Fitting an antibody to a carbohydrate-binding domain

A protein surface that mixes exposed tyrosines with acidic loops poses two chemical problems at once. A binder must cover the rings with something that fits them, and it must compensate any carboxylate that it pulls away from water. Here that surface belonged to the CBM20 domain of glucoamylase P from Amorphotheca resinae, and the binder was an antibody Fv. Every structure and binding effect described here was computed rather than measured.

Target sequence: VTSSCQVSITFNINATTYYGENLYVIGNSSDLGAWNIADAYPLSASAYTQDRPLWSAAIPLNAGEVISYQYVRQEDCDQPYIYETVNRTLTVPACGGAAVTTDDAWMG

Starting design: VH: EVQLVQSGAEVKKPGASVKVSCKASGYTFTDYPIHWVRQAPGQGLEWIGYIDPGDGRTTYRRKFQGRVTMTADTSTSTVYMELSSLRSEDTAVYYCARLLGIIEPSGFDYWGQGTLVTVSS VL: DVQVTQSPSSLSASVGDRVTITCRSSQSFLPKRAPDYLSWYLHKPGKAPQLLIYEASKRASGVPDRFSGSGSGTDFTLTISSLQPEDFATYYCQQQLGSRATFGQGTKVEIK

Binder residues carry HC or LC for the heavy or light chain, and unprefixed residues belong to the target. Numbering is sequential along each chain, without an antibody scheme.

In the starting model, both chains gathered around Tyr19. HC CDR3 reached the patch formed by Ala45, Tyr48 and Trp55, LC CDR1 lay along the loop around Asp39, and LC CDR3 met Asp76. Each candidate was made from the incumbent, the best design up to that point.

The LC Lys32→Ile candidate showed essentially unchanged predicted binding and was not kept. This CDR1 lysine had formed a salt bridge with Asp39 and a backbone hydrogen bond with Ala38. Isoleucine retained only the backbone bond, suggesting that the charge pair contributed little.

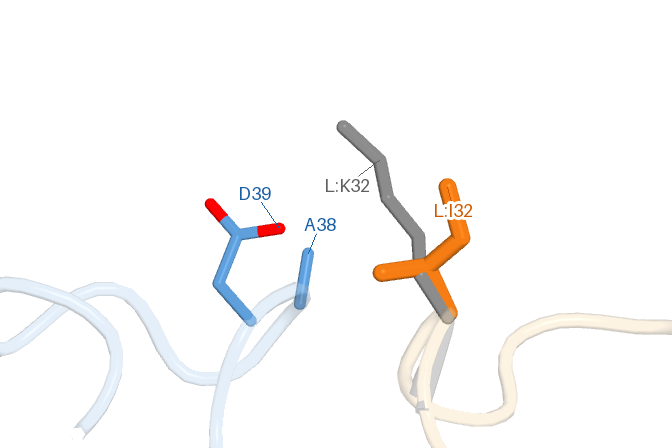
LC Lys32→Ile beside Ala38 and Asp39, with the old side chain gray, the new one orange and target residues blue. Here and below, any dashes link polar atoms that lie close in one sampled model; the discussion ignores those that don't recur across predictions.

For HC His35→Phe with LC Arg33→Asn, the computed outcome was a large loss against the incumbent. The histidine had hydrogen-bonded to Tyr19, while the arginine had bonded to the backbone of Ser30 and Asp39 and rested against Tyr41 and Pro42. The candidate could not be placed reliably on the target, so its new contacts were unknown.

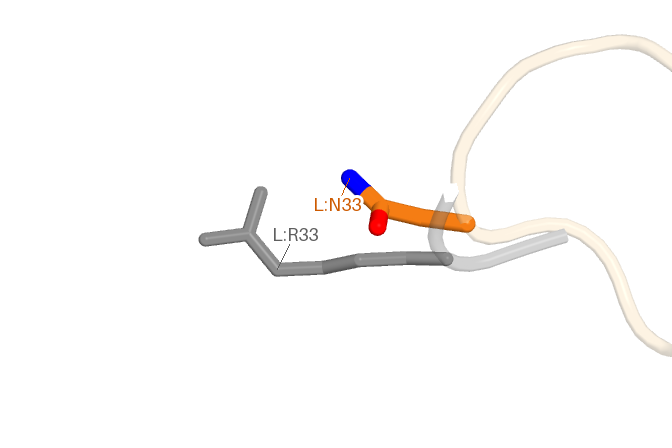
LC Arg33→Asn, with the old binder superimposed on the new pose and no target residue near enough to draw.

Together, HC Ile103→Trp, HC Glu104→Lys and LC Gln96→Tyr were predicted to be detrimental to binding. The isoleucine had covered Ala45, Tyr48 and Trp55, the glutamate had hydrogen-bonded to Ser44 and the adjoining backbone, and the glutamine had bonded to Tyr19. Added bulk or the reversed charge may have disrupted these CDR3 contacts, but no dependable pose emerged.

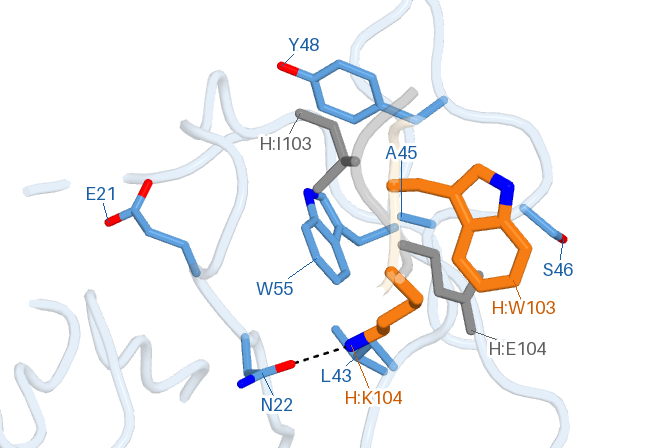
HC Ile103→Trp and HC Glu104→Lys near Ala45, Ser46, Tyr48 and Trp55.

Against the incumbent, the candidate with HC Asp31→Lys, HC Tyr50→Trp and HC Asp55→Tyr tied on predicted affinity. The new lysine and tyrosine settled against Gln50 and Tyr18, which the aspartates had only grazed, and tryptophan maintained contact with Tyr19. The extra contact brought no evident benefit, and the incumbent stayed.

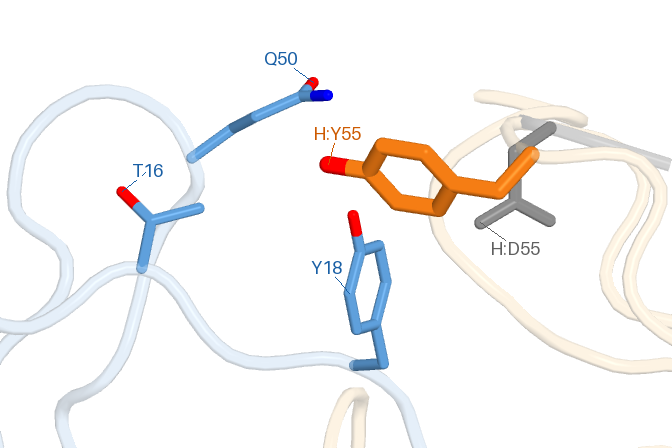
HC Asp55→Tyr with Thr16, Tyr18 and Gln50.

LC Gln96→Met was expected to leave affinity intact and was not adopted. Methionine gave up the hydrogen bond to Tyr19 and scarcely reached that residue, while HC Pro105 came to rest against it. Either the bond was worth little or shifts elsewhere made up for it.

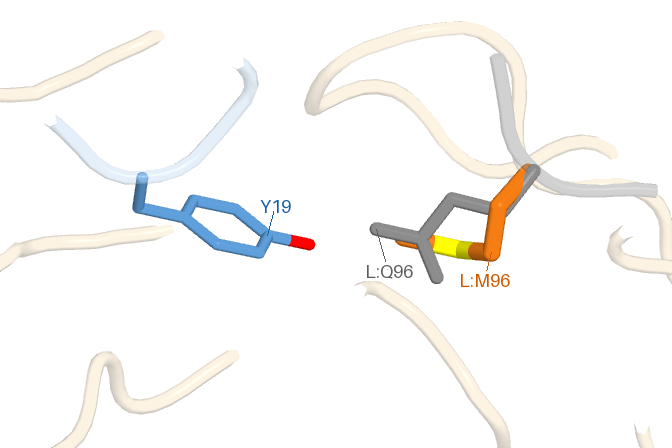
LC Gln96→Met next to Tyr19.

HC Tyr50→Trp was evaluated alone, and the computed verdict was neutral. Either ring at this CDR2 position lay against Tyr19, so the larger one apparently fitted without adding much. Tyrosine remained.

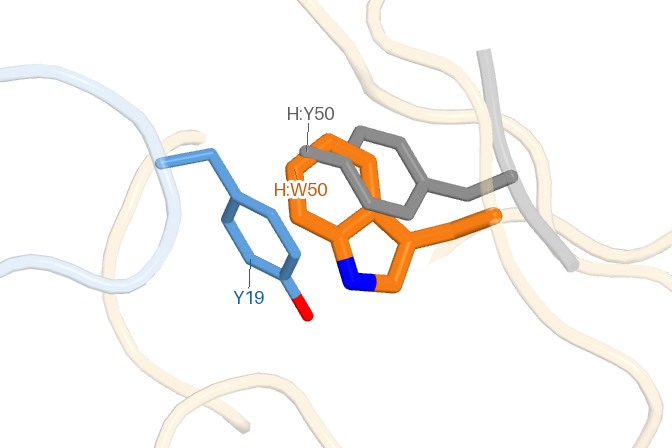
HC Tyr50→Trp next to Tyr19.

The candidate combining HC Asp55→Val, LC Lys32→Val and LC Ser99→Arg showed far poorer predicted binding. The small serine had sat against Tyr19 while hydrogen-bonding to Asp76. Since the other two positions had tolerated changes, crowding by arginine was a plausible cause, though the pose was too uncertain to confirm it.

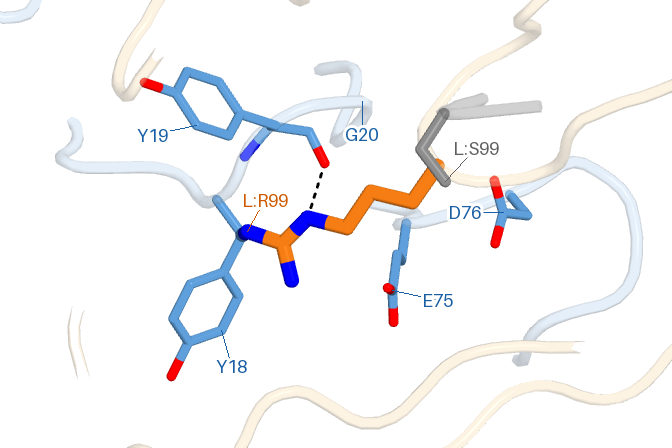
LC Ser99→Arg among Tyr18, Tyr19, Gly20, Glu75 and Asp76.

For HC Leu99→Ala with HC Ile103→Leu, the predicted outcome was a gain, and both CDR3 substitutions were carried forward. Alanine still touched Tyr19, while leucine kept Ala45 and Tyr48 and exchanged Trp55 for Tyr18. The loop may have fitted more comfortably, but the contacts offered no clear explanation.

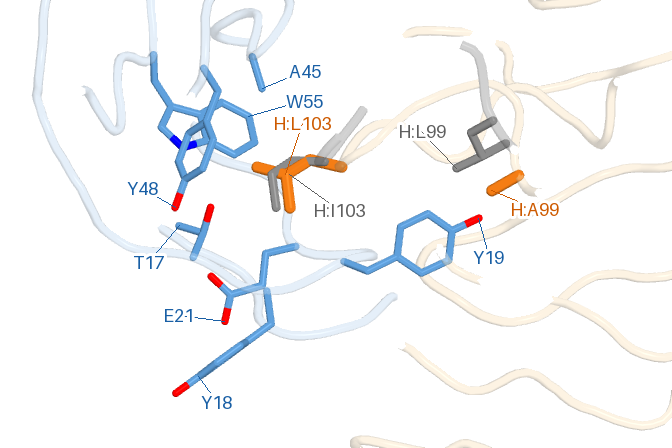
HC Leu99→Ala and HC Ile103→Leu with Tyr18, Tyr19, Ala45, Tyr48 and Trp55.

Applied together, HC Ile102→Met, LC Lys32→Arg and LC Gly98→Met were predicted to be slightly beneficial, making a new incumbent. The first two left their own contacts much as before. LC Met98, replacing a CDR3 glycine that had hardly reached the target, spread across Gly20, Asn22 and the stretch from Gln74 to Cys77. Nearby, LC Arg100 gained a salt bridge to Asp76 as LC Ser99 lost its hydrogen bonds there, a trade that may have limited the gain.

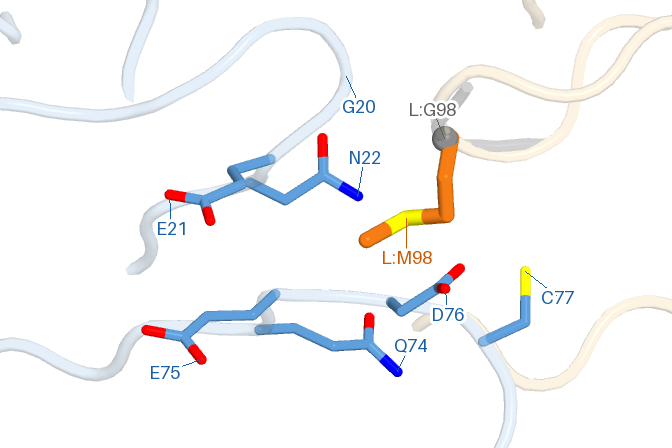
LC Gly98→Met with Gly20, Asn22, Gln74, Asp76 and Cys77.

Against that incumbent, LC Phe29→Arg won narrowly on modelled affinity and was retained. Phenylalanine had made a hydrogen bond to Tyr81 through its backbone, whereas arginine formed a salt bridge with Asp78. A positive side chain probably suited this acidic stretch. LC Ser99 also recovered a hydrogen bond to Asp76.

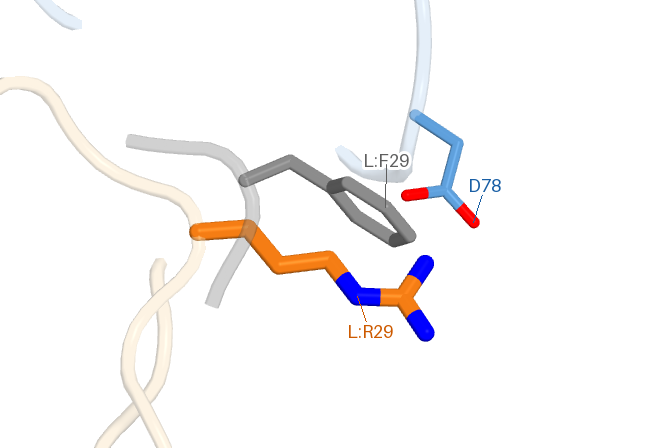
LC Phe29→Arg beside Asp78.

HC Asp55→Trp, HC Glu104→Ile and LC Pro31→Thr were together expected to lower affinity sharply. Tryptophan gained contact with Tyr18, and threonine kept the proline's contacts with Tyr24 and Ala38. Isoleucine still touched Ala45 but could not reproduce the glutamate's hydrogen bonds to Ser44 and the Ala45 backbone. That loss may have mattered, as may removing a loop-stiffening proline.

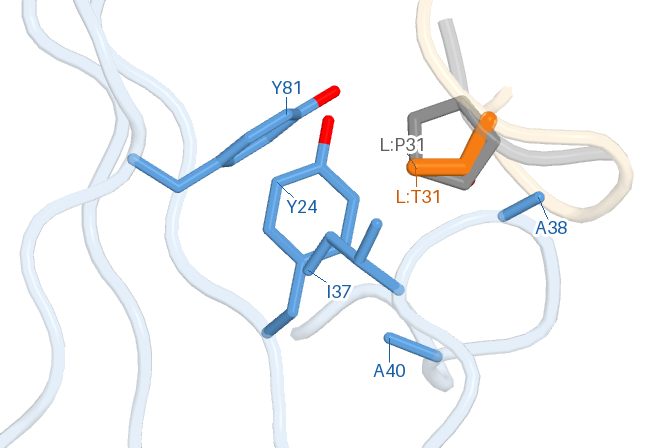
LC Pro31→Thr with Tyr24, Ile37, Ala38, Ala40 and Tyr81.

HC Pro33→Leu, HC Leu103→Tyr and LC Arg33→Tyr were evaluated together, and the prediction was strongly unfavorable. The original residues had engaged Tyr19, the Ala45 patch and the Asp39 loop, respectively. With separate regions altered and no trustworthy pose, the loss could not be traced to one substitution.

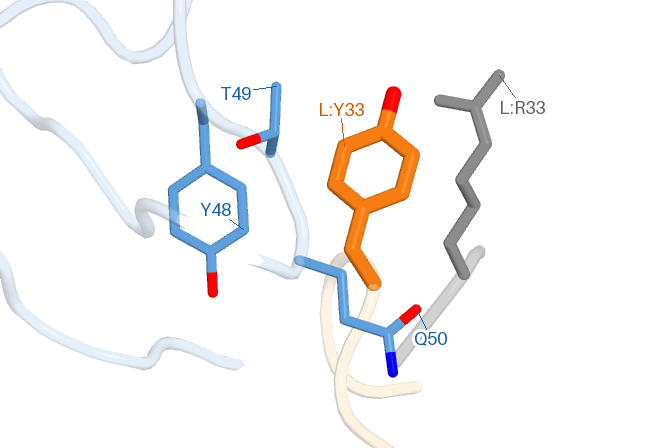
LC Arg33→Tyr near Tyr48, Thr49 and Gln50, with the old binder superimposed on the new pose.

The candidate with HC Leu103→Trp, LC Pro31→Met and LC Met98→His showed poorer predicted binding. Tryptophan left Tyr18 and Tyr48, reached Trp55 and hydrogen-bonded to Asn22 and the Glu21 backbone, while neighboring HC Glu104 lost its hold on Ala45. Methionine exchanged Ala38 for Ile37 and Tyr81, and histidine added a bond to the Gly20 backbone. The new contacts apparently did not repay what they displaced.

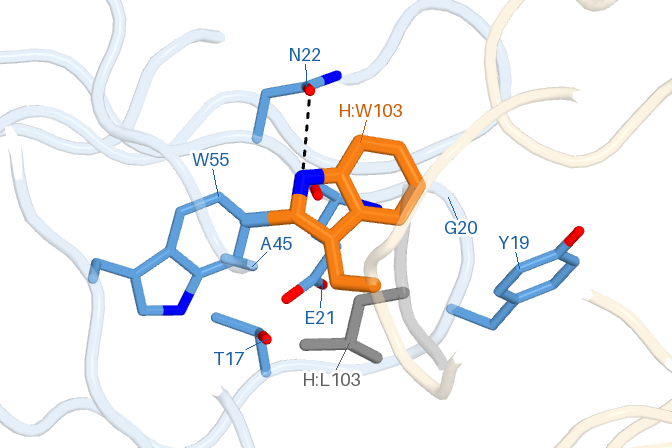
HC Leu103→Trp with Tyr19, Gly20, Glu21, Asn22, Ala45 and Trp55.

For HC Gly101→Tyr with HC Leu103→Ile, the computed outcome was a slight gain, and both were kept. The restored isoleucine regained Trp55 while holding Tyr18, Ala45 and Tyr48. Tyrosine, like the glycine before it, only brushed Tyr19, but HC Met102 now lay along Tyr48, Thr49 and Gln50, hinting at a better-seated loop.

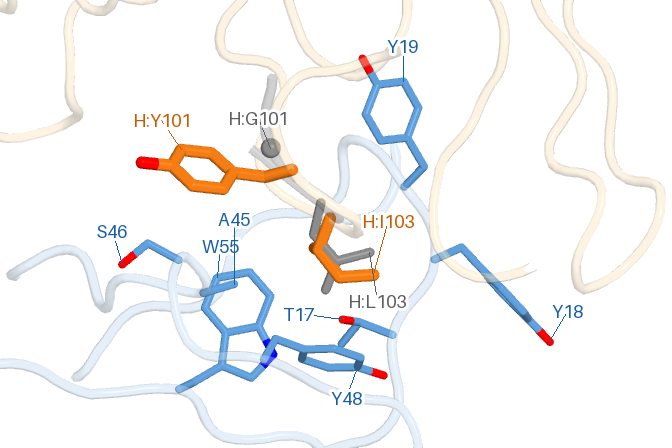
HC Gly101→Tyr and HC Leu103→Ile with Tyr18, Tyr19, Ala45, Ser46, Tyr48 and Trp55.

Applied to this incumbent, HC Ala99→Lys, LC Arg33→Lys and LC Leu97→Asp were predicted to benefit binding and were adopted. HC Lys99 still touched Tyr19. LC Lys33 kept the arginine's contacts except the bond to Ser30, and LC Asp97 made no lasting contact where leucine had grazed Cys77. The hydrogen bond from LC Ser99 to Asp76, lost in the previous step, returned, while HC Glu104 lost its bond to Ser44. These mixed changes did not readily explain the gain.

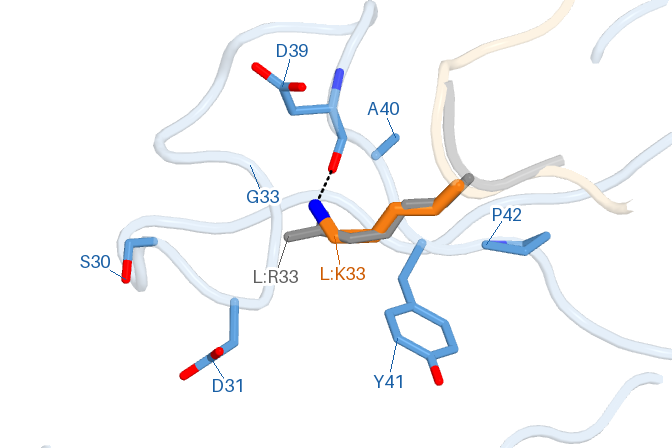
LC Arg33→Lys with Ser30, Asp39, Tyr41 and Pro42.

That candidate was the best overall. Its predicted binding was far better than the starting design's, although its interface was modelled with only moderate confidence. It carried HC Lys99, HC Tyr101 and HC Met102, along with LC Arg29, LC Arg32, LC Lys33, LC Asp97 and LC Met98.

Final design: VH: EVQLVQSGAEVKKPGASVKVSCKASGYTFTDYPIHWVRQAPGQGLEWIGYIDPGDGRTTYRRKFQGRVTMTADTSTSTVYMELSSLRSEDTAVYYCARKLYMIEPSGFDYWGQGTLVTVSS VL: DVQVTQSPSSLSASVGDRVTITCRSSQSRLPRKAPDYLSWYLHKPGKAPQLLIYEASKRASGVPDRFSGSGSGTDFTLTISSLQPEDFATYYCQQQDMSRATFGQGTKVEIK

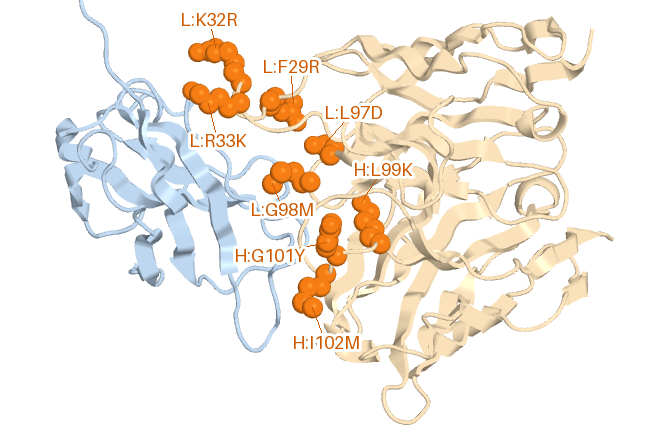
The whole final complex, with the target pale blue, the binder pale orange and side chains that differ from the start as orange spheres.

For this target, the predictions favored a binder that surrounded Tyr19, here with HC Pro33, HC His35, an aromatic ring at HC 50, HC Lys99, LC Gln96 and the small LC Ser99. They favored isoleucine or leucine at HC 103 over Ala45 and Tyr48, with a hydrogen-bonding glutamate at HC 104. Along the acidic loops, they favored arginine at LC 29, the only gain isolated to one substitution, and arginine or lysine at LC 33, while the charge at LC 32 appeared dispensable. Flexible methionines at HC 102 and LC 98 extended the packing.

The predictions argued against aromatic residues at HC 103, uncharged residues at LC 33, arginine at LC 99, and replacing HC Glu104 or LC Pro31. Each of those changes was tried only alongside others, so they remained cautions rather than rules.